Client: The target is the arabinose operon regulatory protein from Mycoplasmatota, possibly just one domain of it: MNIKSHTNKTEQIIQNAVKYINSNYSDLNVSLESVSDYLNISVSYLSMLFSKNQKISFNKYLVKVRMEKAKELLKFTKDKVINISRLVGYNEVYYFSHSFKKYTGVSPKEFRANV

The starting binder is an antibody Fv with a heavy chain (HC) and a light chain (LC): VH: DVQLQESGPSLVKPSQTLSLTCSVTGDSVKVGSWSWIRKFPGNRLEYMGYVSYKRKTIYNPSLKSRISITRDTSKNQYYLDLNSVTTEDTATYYCANDLKNYWGQGTLVTVSA VL: DIVLTQSPATLSVTPGNSVSLSCRASQSIEMGLHWYQQKSHESPRLLIKFADLLESGIPSRFSGSGSGTDFTLSINSVETEDFGMYFCQQVYGKLYTFGGGTKLEIK

A model of the two together, with the target as the first chain:
């Protein structure tokens, strides 16, 4: 077995998953299932690899990408919170606001007021 | 505790449809992947397929034209339909969530005239 | 389709001795392999996840190794309760597949 070749393939899978998420986070349909389909591997294998190599779960990583982009939009634009929620991949502003508060500790409105 | 229980006929005639139900308690079939696996008399295991998040299904190509796996989240059940059975479909059928290591006890289904 | 070939088909062993069971994949599956034990009239029992991770509650005499295409289940000092069927399963591809099994029997 070529240990270096194995390590490179695992890193390629994870790098491609991360790249896909970072490019597509605004699509509300991004999920373990859609990314695993894109990579042509199982959900089980992607979930295990992601947790092992990224030290956080796939879902936590996706939330992180979406919320960091939401913070940027709140800080540098005047867009309404409902529009920002859609731009970062949420179809309901209430759920977005709840997730944002869980992630940052404050509501989107409060976050914007303090930047 | 999570329990999976297969139910359905133990005898099916050739050319009929084999229909099985998996009743799940202690977890929700709405989340995750829920599968059917069978063991033939020669101790060979075959992964038949699964239904997962948003009703996406993956089927074994050898069964693709004959198999349907569906679920009913209100009853917390999922189902196997295998059309046009032959004696070669005689097996013990398991429902499973193998990612979480949940297995039913299995039910023997015999296909004979 | 990812085909798993298990060898040997049957392995006879005296309790107390150690054995190794082989599973070979038709293409690389990285670490995406599980090992199961199945005794008569029982459901499969998961032993090893992702090639080498021992499942909770499984005796430490069981271990797994390998990656890519060649995988091994090792049983150190076989006990009488260990006799039965052993299956590998790949979980790398979207459709999971099983190997043909190895029967472990008393010599």
């Amino acid at each position: 077995m070529n240990i270096k070749s194995h390590t490179n393939k695992t890193e390629q899978i994870i790098q491609n998953a991360v790249k896909y998420i970072n490019s597509n986070y605004s699509d509300l349909n991004v999920s373990l299932e859609s990314v695993s389909d894109y990579l042509n591997i199982s959900v089980s294998y992607l979930s295990m690899l992601f947790s092992k190599n990224q030290k956080i779960s796939f879902n936590k990583y996706l939330v992180k990408v979406r919320m960091e982009k939401a913070k940027e939009l709140l800080k540098f634009t005047k867009d309404k919170v409902i529009n920002i929620s859609r731009l970062v991949g949420y179809n309901e502003v209430y759920y977005f606001s709840h997730s944002f508060k869980k992630y940052t500790g404050v509501s989107p409105k409060e976050f914007r007021a303090n930047v | 505790d999570v329990q999976l229980q297969e139910s359905g006929p133990s005898l099916v005639k050739p050319s009929q449809t084999l229909s099985l139900t998996c009743s799940v308690t202690g977890d929700s079939v709405k989340v995750g992947s829920w599968s059917w696996i069978r063991k033939f008399p020669g101790n060979r295991l075959e992964y038949m397929g699964y239904v997962s998040y948003k009703r996406k299904t993956i089927y074994n190509p050898s069964l693709k034209s004959r198999i349907s796996i569906t679920r009913d989240t209100s009853k917390n059940q999922y189902y196997l339909d295998l059309n046009s059975v032959t004696t070669e479909d005689t097996a013990t059928y398991y429902c499973a969530n193998d990612l979480k290591n949940y297995w039913g006890q299995g039910t023997l289904v015999t296909v004979s005239a | 389709d990812i085909v798993l070939t298990q060898s040997p088909a049957t392995l006879s062993v005296t309790p107390g001795n150690s054995v190794s069971l082989s599973c070979r994949a038709s293409q690389s599956i990285e670490m995406g392999l599980h090992w199961y034990q199945q005794k008569s009239h029982e459901s499969p029992r998961l032993l090893i996840k992702f090639a080498d991770l021992l499942e909770s509650g499984i005796p430490s005499r069981f271990s797994g190794s390998g990656s890519g295409t060649d995988f091994t289940l090792s049983i150190n000092s076989v006990e009488t309760e260990d006799f039965g069927m052993y299956f590998c399963q790949q979980v790398y591809g979207k459709l999971y597949t099983f190997g043909g099994g190895t029967k472990l029997e008393i010599k």

How does it sit on the target?

Consultant: It has no reliable placement, so there are no starting contacts to trust. Every structure and binding effect we discuss is computed, not measured. Residues are numbered sequentially along each chain, without an antibody numbering scheme.

Client: Round one is Y to F at position 92, in LC CDR3. What happens?

Consultant: It is predicted to be roughly neutral, so the starting design remains our baseline, the best so far. This variant does settle into place: LC F92 lies against target I41 and Y45 and shares a backbone hydrogen bond with target S42. Those contacts need no hydroxyl, but they bring no clear gain overall.

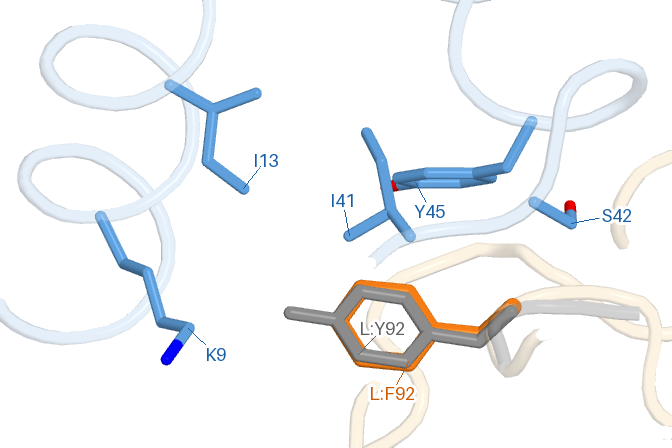
LC Y to F at position 92 (old side chain gray, new orange), with target K9, I13, I41, S42 and Y45 in blue. Only one of the repeated predictions is pictured each time, with dashes for its possible hydrogen bonds; the description keeps to bonds found in a majority of the models.

Client: What about V to T at position 91, next door in the LC?

Consultant: Predicted affinity decreases, and valine stays. Threonine has a similar shape with a hydroxyl replacing one methyl, but neither version docks reliably, so contacts cannot explain the loss.

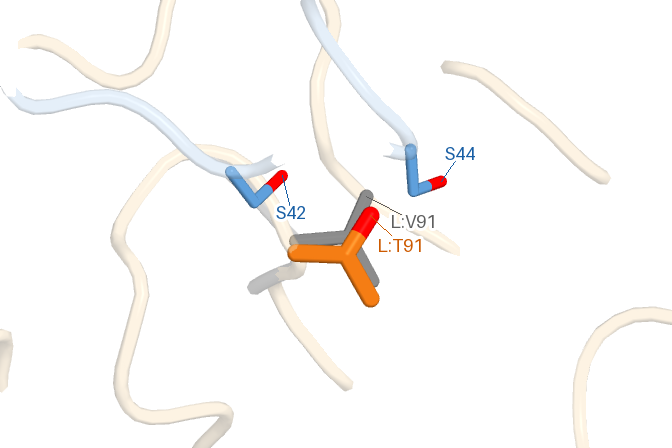
LC V to T at position 91, with target S42 and S44.

Client: And E to S at position 30, in LC CDR1?

Consultant: That is predicted to diminish binding and is dropped. The side chain loses both reach and negative charge. With the placement still uncertain, I cannot say which matters.

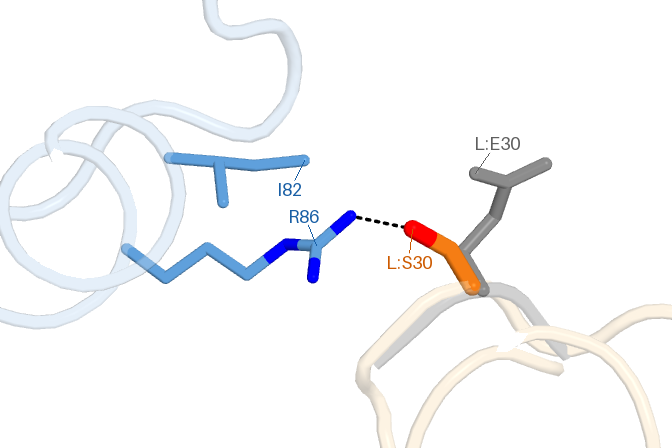
LC E to S at position 30, with the old binder overlaid on the new pose and target I82 and R86 drawn.

Client: Round four is Y to H at position 53, in HC CDR2.

Consultant: Predicted affinity hardly moves, and the baseline stands. The tyrosine has no dependable contacts for comparison, and the smaller histidine ring only grazes target E33, perhaps too lightly to contribute.

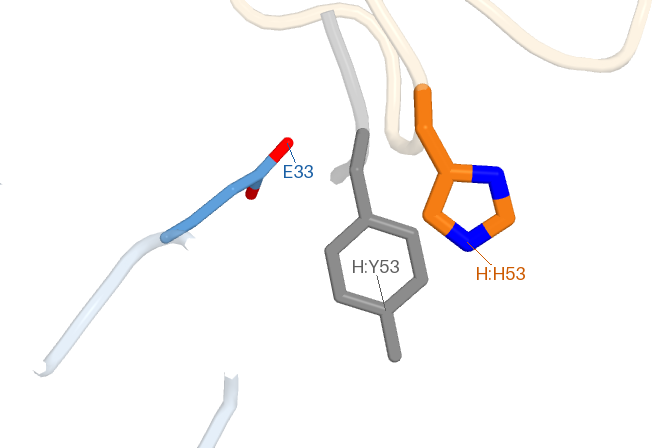
HC Y to H at position 53, with target E33.

Client: Round five combines K to D at position 56 in HC CDR2 with two LC edits, E to N at position 30 and Y to Q at position 92.

Consultant: The combination is predicted to be deleterious, and none of it is kept. It reverses one charge, removes another and gives up an aromatic ring. No trustworthy pose emerges, and the blame cannot be divided among the edits.

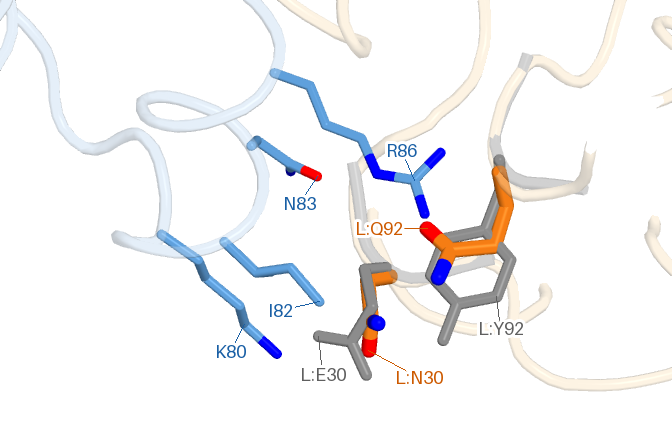
LC E to N at position 30 and Y to Q at position 92, with the old binder overlaid on the new pose and target K80, I82, N83 and R86 drawn.

Client: How does LC E to T at position 30 fare?

Consultant: Predicted affinity falls, so glutamate remains. The docking is unresolved before and after. Since serine and threonine each lose as single edits, I infer that a short, neutral side chain is a poor substitute for this longer acid.

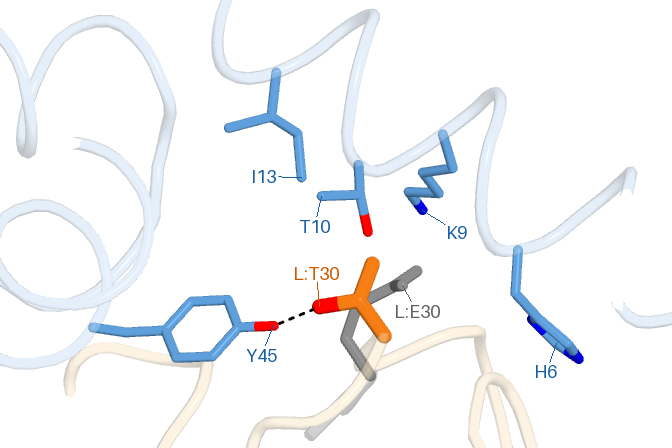
LC E to T at position 30, with target H6, K9, T10, I13 and Y45.

Client: Next is F to R at position 50, in LC CDR2.

Consultant: It is predicted to diminish binding and is set aside. A flexible, positively charged group replaces a hydrophobic ring. The position may prefer a nonpolar residue, though there is no settled interface to confirm that.

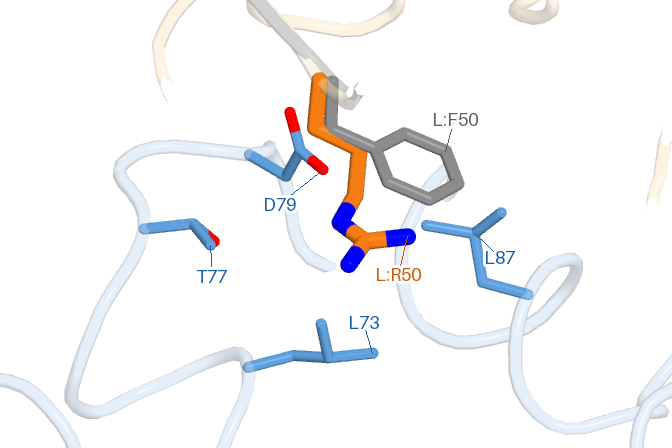
LC F to R at position 50, with the old binder overlaid on the new pose and target L73, T77, D79 and L87 drawn.

Client: What does LC Y to D at position 92 do?

Consultant: The edit is predicted to be deleterious, so tyrosine stays. The binder again finds no definite placement. Phenylalanine is tolerated here and a small acid is not, which suggests that the ring is the useful part.

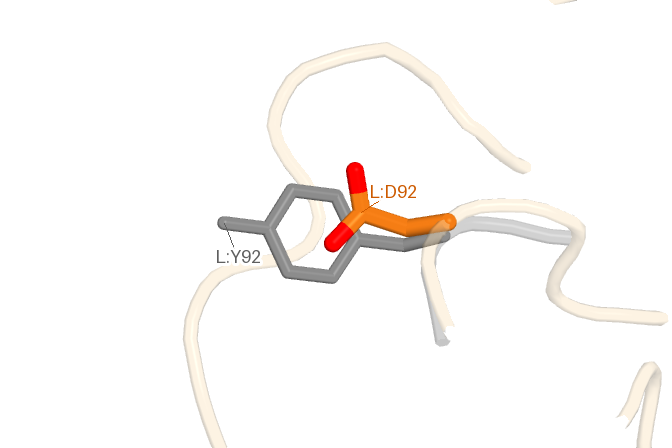
LC Y to D at position 92, with the old binder overlaid on the new pose and no target residue near enough to draw.

Client: Round nine is M to I at position 31, in LC CDR1.

Consultant: Predicted binding is about the same, and methionine is retained. A branched hydrophobic side chain replaces a flexible one, and neither has contacts I can rely on.

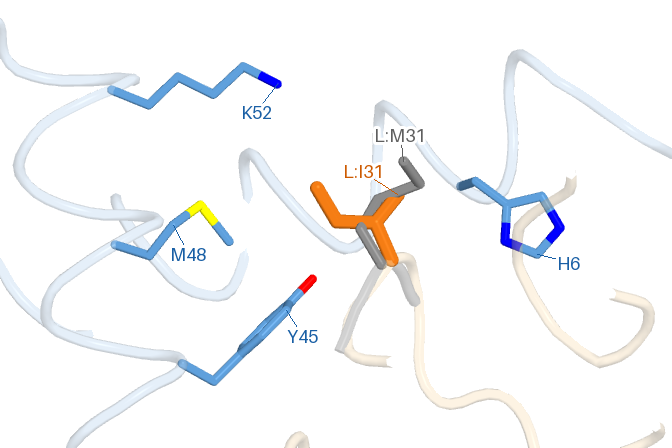
LC M to I at position 31, with target H6, Y45, M48 and K52.

Client: And HC Y to D at position 53?

Consultant: Predicted affinity increases, making this the new baseline. The previously unplaced binder now has a defined pose, with HC D53 near target E33. Two negative charges should repel, so that contact does not explain the gain.

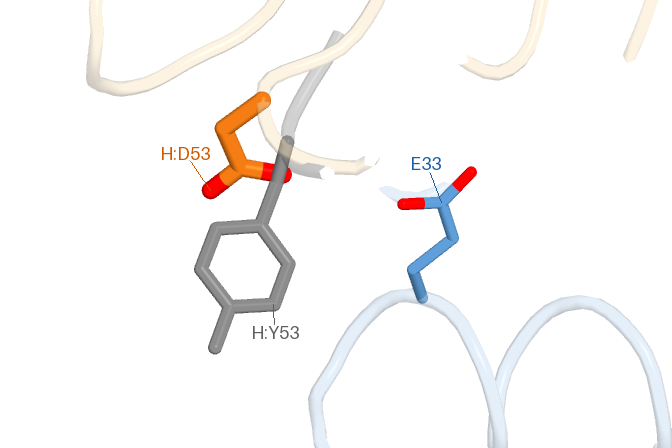
HC Y to D at position 53, with target E33.

Client: On that baseline, what about LC M to L at position 31?

Consultant: It is predicted to be neutral and is not carried forward. Both residues hydrogen-bond to target Y45 through their backbone, which may be why exchanging similar side chains matters little.

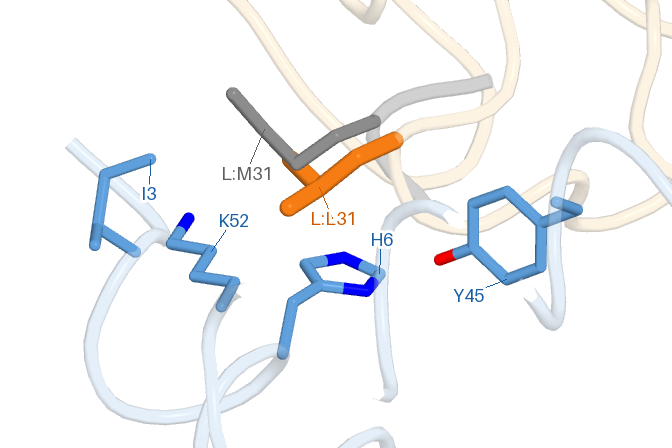
LC M to L at position 31, with target I3, H6, Y45 and K52.

Client: Round twelve is S to Y at position 33, in HC CDR1.

Consultant: This is predicted to boost binding and joins the baseline. Serine makes no consistent contact, whereas tyrosine rests against target E33 and V43. The large ring probably bridges a gap, covering the valine and the nonpolar stem of the glutamate.

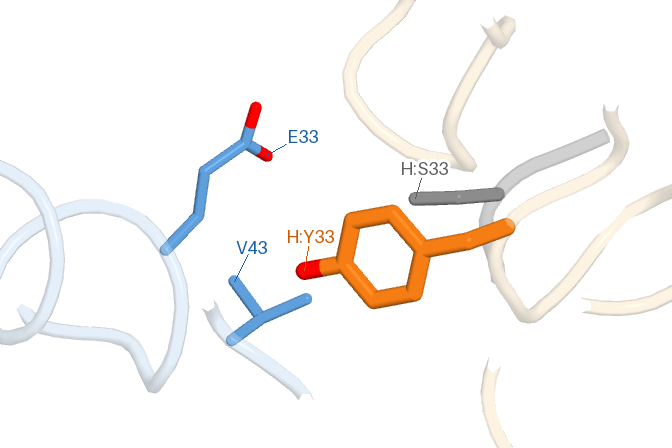
HC S to Y at position 33, with target E33 and V43.

Client: What comes of LC F to L at position 50?

Consultant: The modelled interface improves, and leucine is kept. Phenylalanine touches target S44, Y45 and M48; leucine keeps the latter two and trades S44 for K52. Elsewhere, HC Y33 gains a hydrogen bond to target E33, HC L99 meets target S47, and LC L53 meets target K52. A smaller hydrophobic residue may let the binder seat better on this helix. A preference for nonpolar contact would also fit arginine's loss, though that comes on a different baseline.

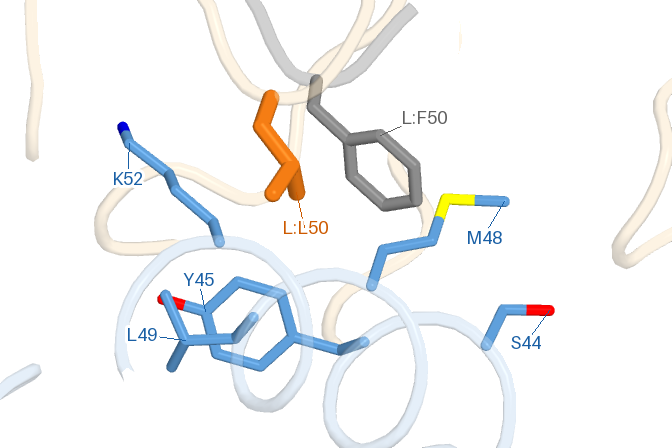
LC F to L at position 50, with target S44, Y45, M48, L49 and K52.

Client: Round fourteen has R to G at position 55 and I to Y at position 58, both in HC CDR2, plus LC M to L at position 31.

Consultant: Together they are predicted to be beneficial, and all three enter the baseline. Neither HC position holds a lasting target contact, before or after. LC L31 keeps the backbone hydrogen bond to target Y45 and now nestles against target H6 and T10. LC H34 picks up target M48, while LC L53 loses target K52. The leucine alone is neutral on an earlier baseline, so despite its new contacts, no single edit can take the credit.

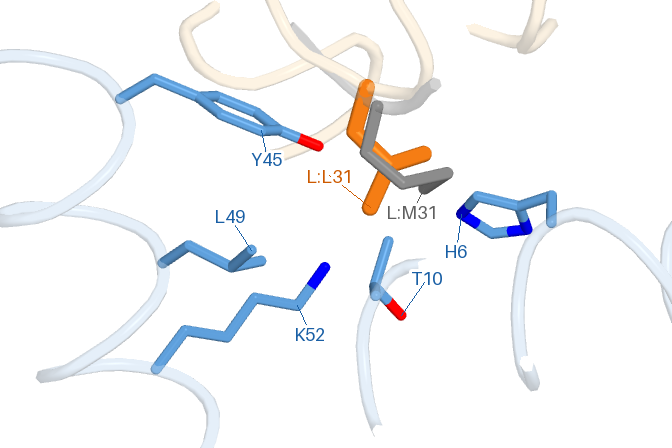
LC M to L at position 31, with target H6, T10, Y45, L49 and K52.

Client: And HC Y to S at position 33?

Consultant: The modelled interface deteriorates sharply, so tyrosine stays. Serine gives up the packing against target E33 and V43. Farther away, LC L31 loses target H6, and LC Y96 loses its hydrogen bonds to target S44. New contacts fail to compensate: HC K54 with target E33, LC E30 with target T10, and a salt bridge from LC D52 to target K52. I infer that the ring helps position both chains.

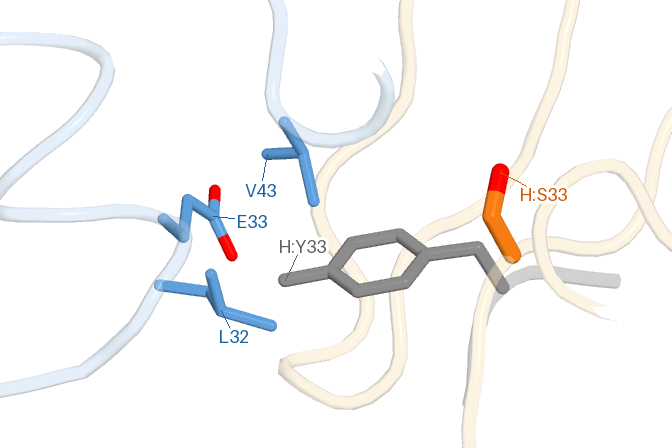
HC Y to S at position 33, with target L32, E33 and V43.

Client: Which design is best overall?

Consultant: The one from round fourteen, predicted to bind far better than the start: VH: DVQLQESGPSLVKPSQTLSLTCSVTGDSVKVGYWSWIRKFPGNRLEYMGYVSDKGKTYYNPSLKSRISITRDTSKNQYYLDLNSVTTEDTATYYCANDLKNYWGQGTLVTVSA VL: DIVLTQSPATLSVTPGNSVSLSCRASQSIELGLHWYQQKSHESPRLLIKLADLLESGIPSRFSGSGSGTDFTLSINSVETEDFGMYFCQQVYGKLYTFGGGTKLEIK

It carries HC Y33, D53, G55 and Y58, and LC L31 and L50, and its modelled placement is confident.

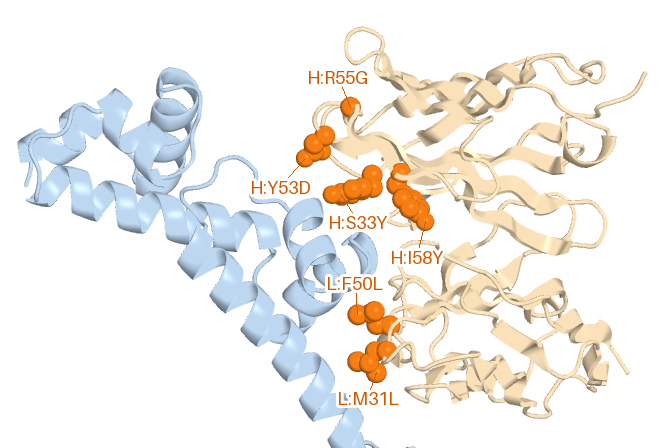
The whole final complex, with the target pale blue, the binder pale orange and side chains that differ from the start as orange spheres.

Client: So what does this target want from a binder?

Consultant: At its acidic patch, the predictions favor hydrogen-bond donors, positive charges and a large ring. HC Y50 and S52 hydrogen-bond to target E33, HC K56 forms a salt bridge with it, and LC K94 pairs with target D37. HC Y33, covering target E33 and V43, is the best-supported choice, since that edit is tested in both directions.

Along target I41 to M48, they favor nonpolar packing alongside hydrogen bonds. That means leucine at LC 50 against target Y45 and M48, and an aromatic ring at LC 92 against target I41 and Y45. The backbones of LC V91 and Y92 bond to target S42, while LC Y96 bonds to target S44 and HC L99 leans on it. Toward the target's N-terminus, glutamate at LC 30 touches target K9 and bonds to target Y45, and a hydrophobic residue at LC 31 suits target H6 and T10.

The predictions argue most strongly against serine at HC 33. They also disfavor serine or threonine at LC 30, arginine at LC 50, threonine at LC 91 and aspartate at LC 92, although those warnings come from designs without a reliable pose.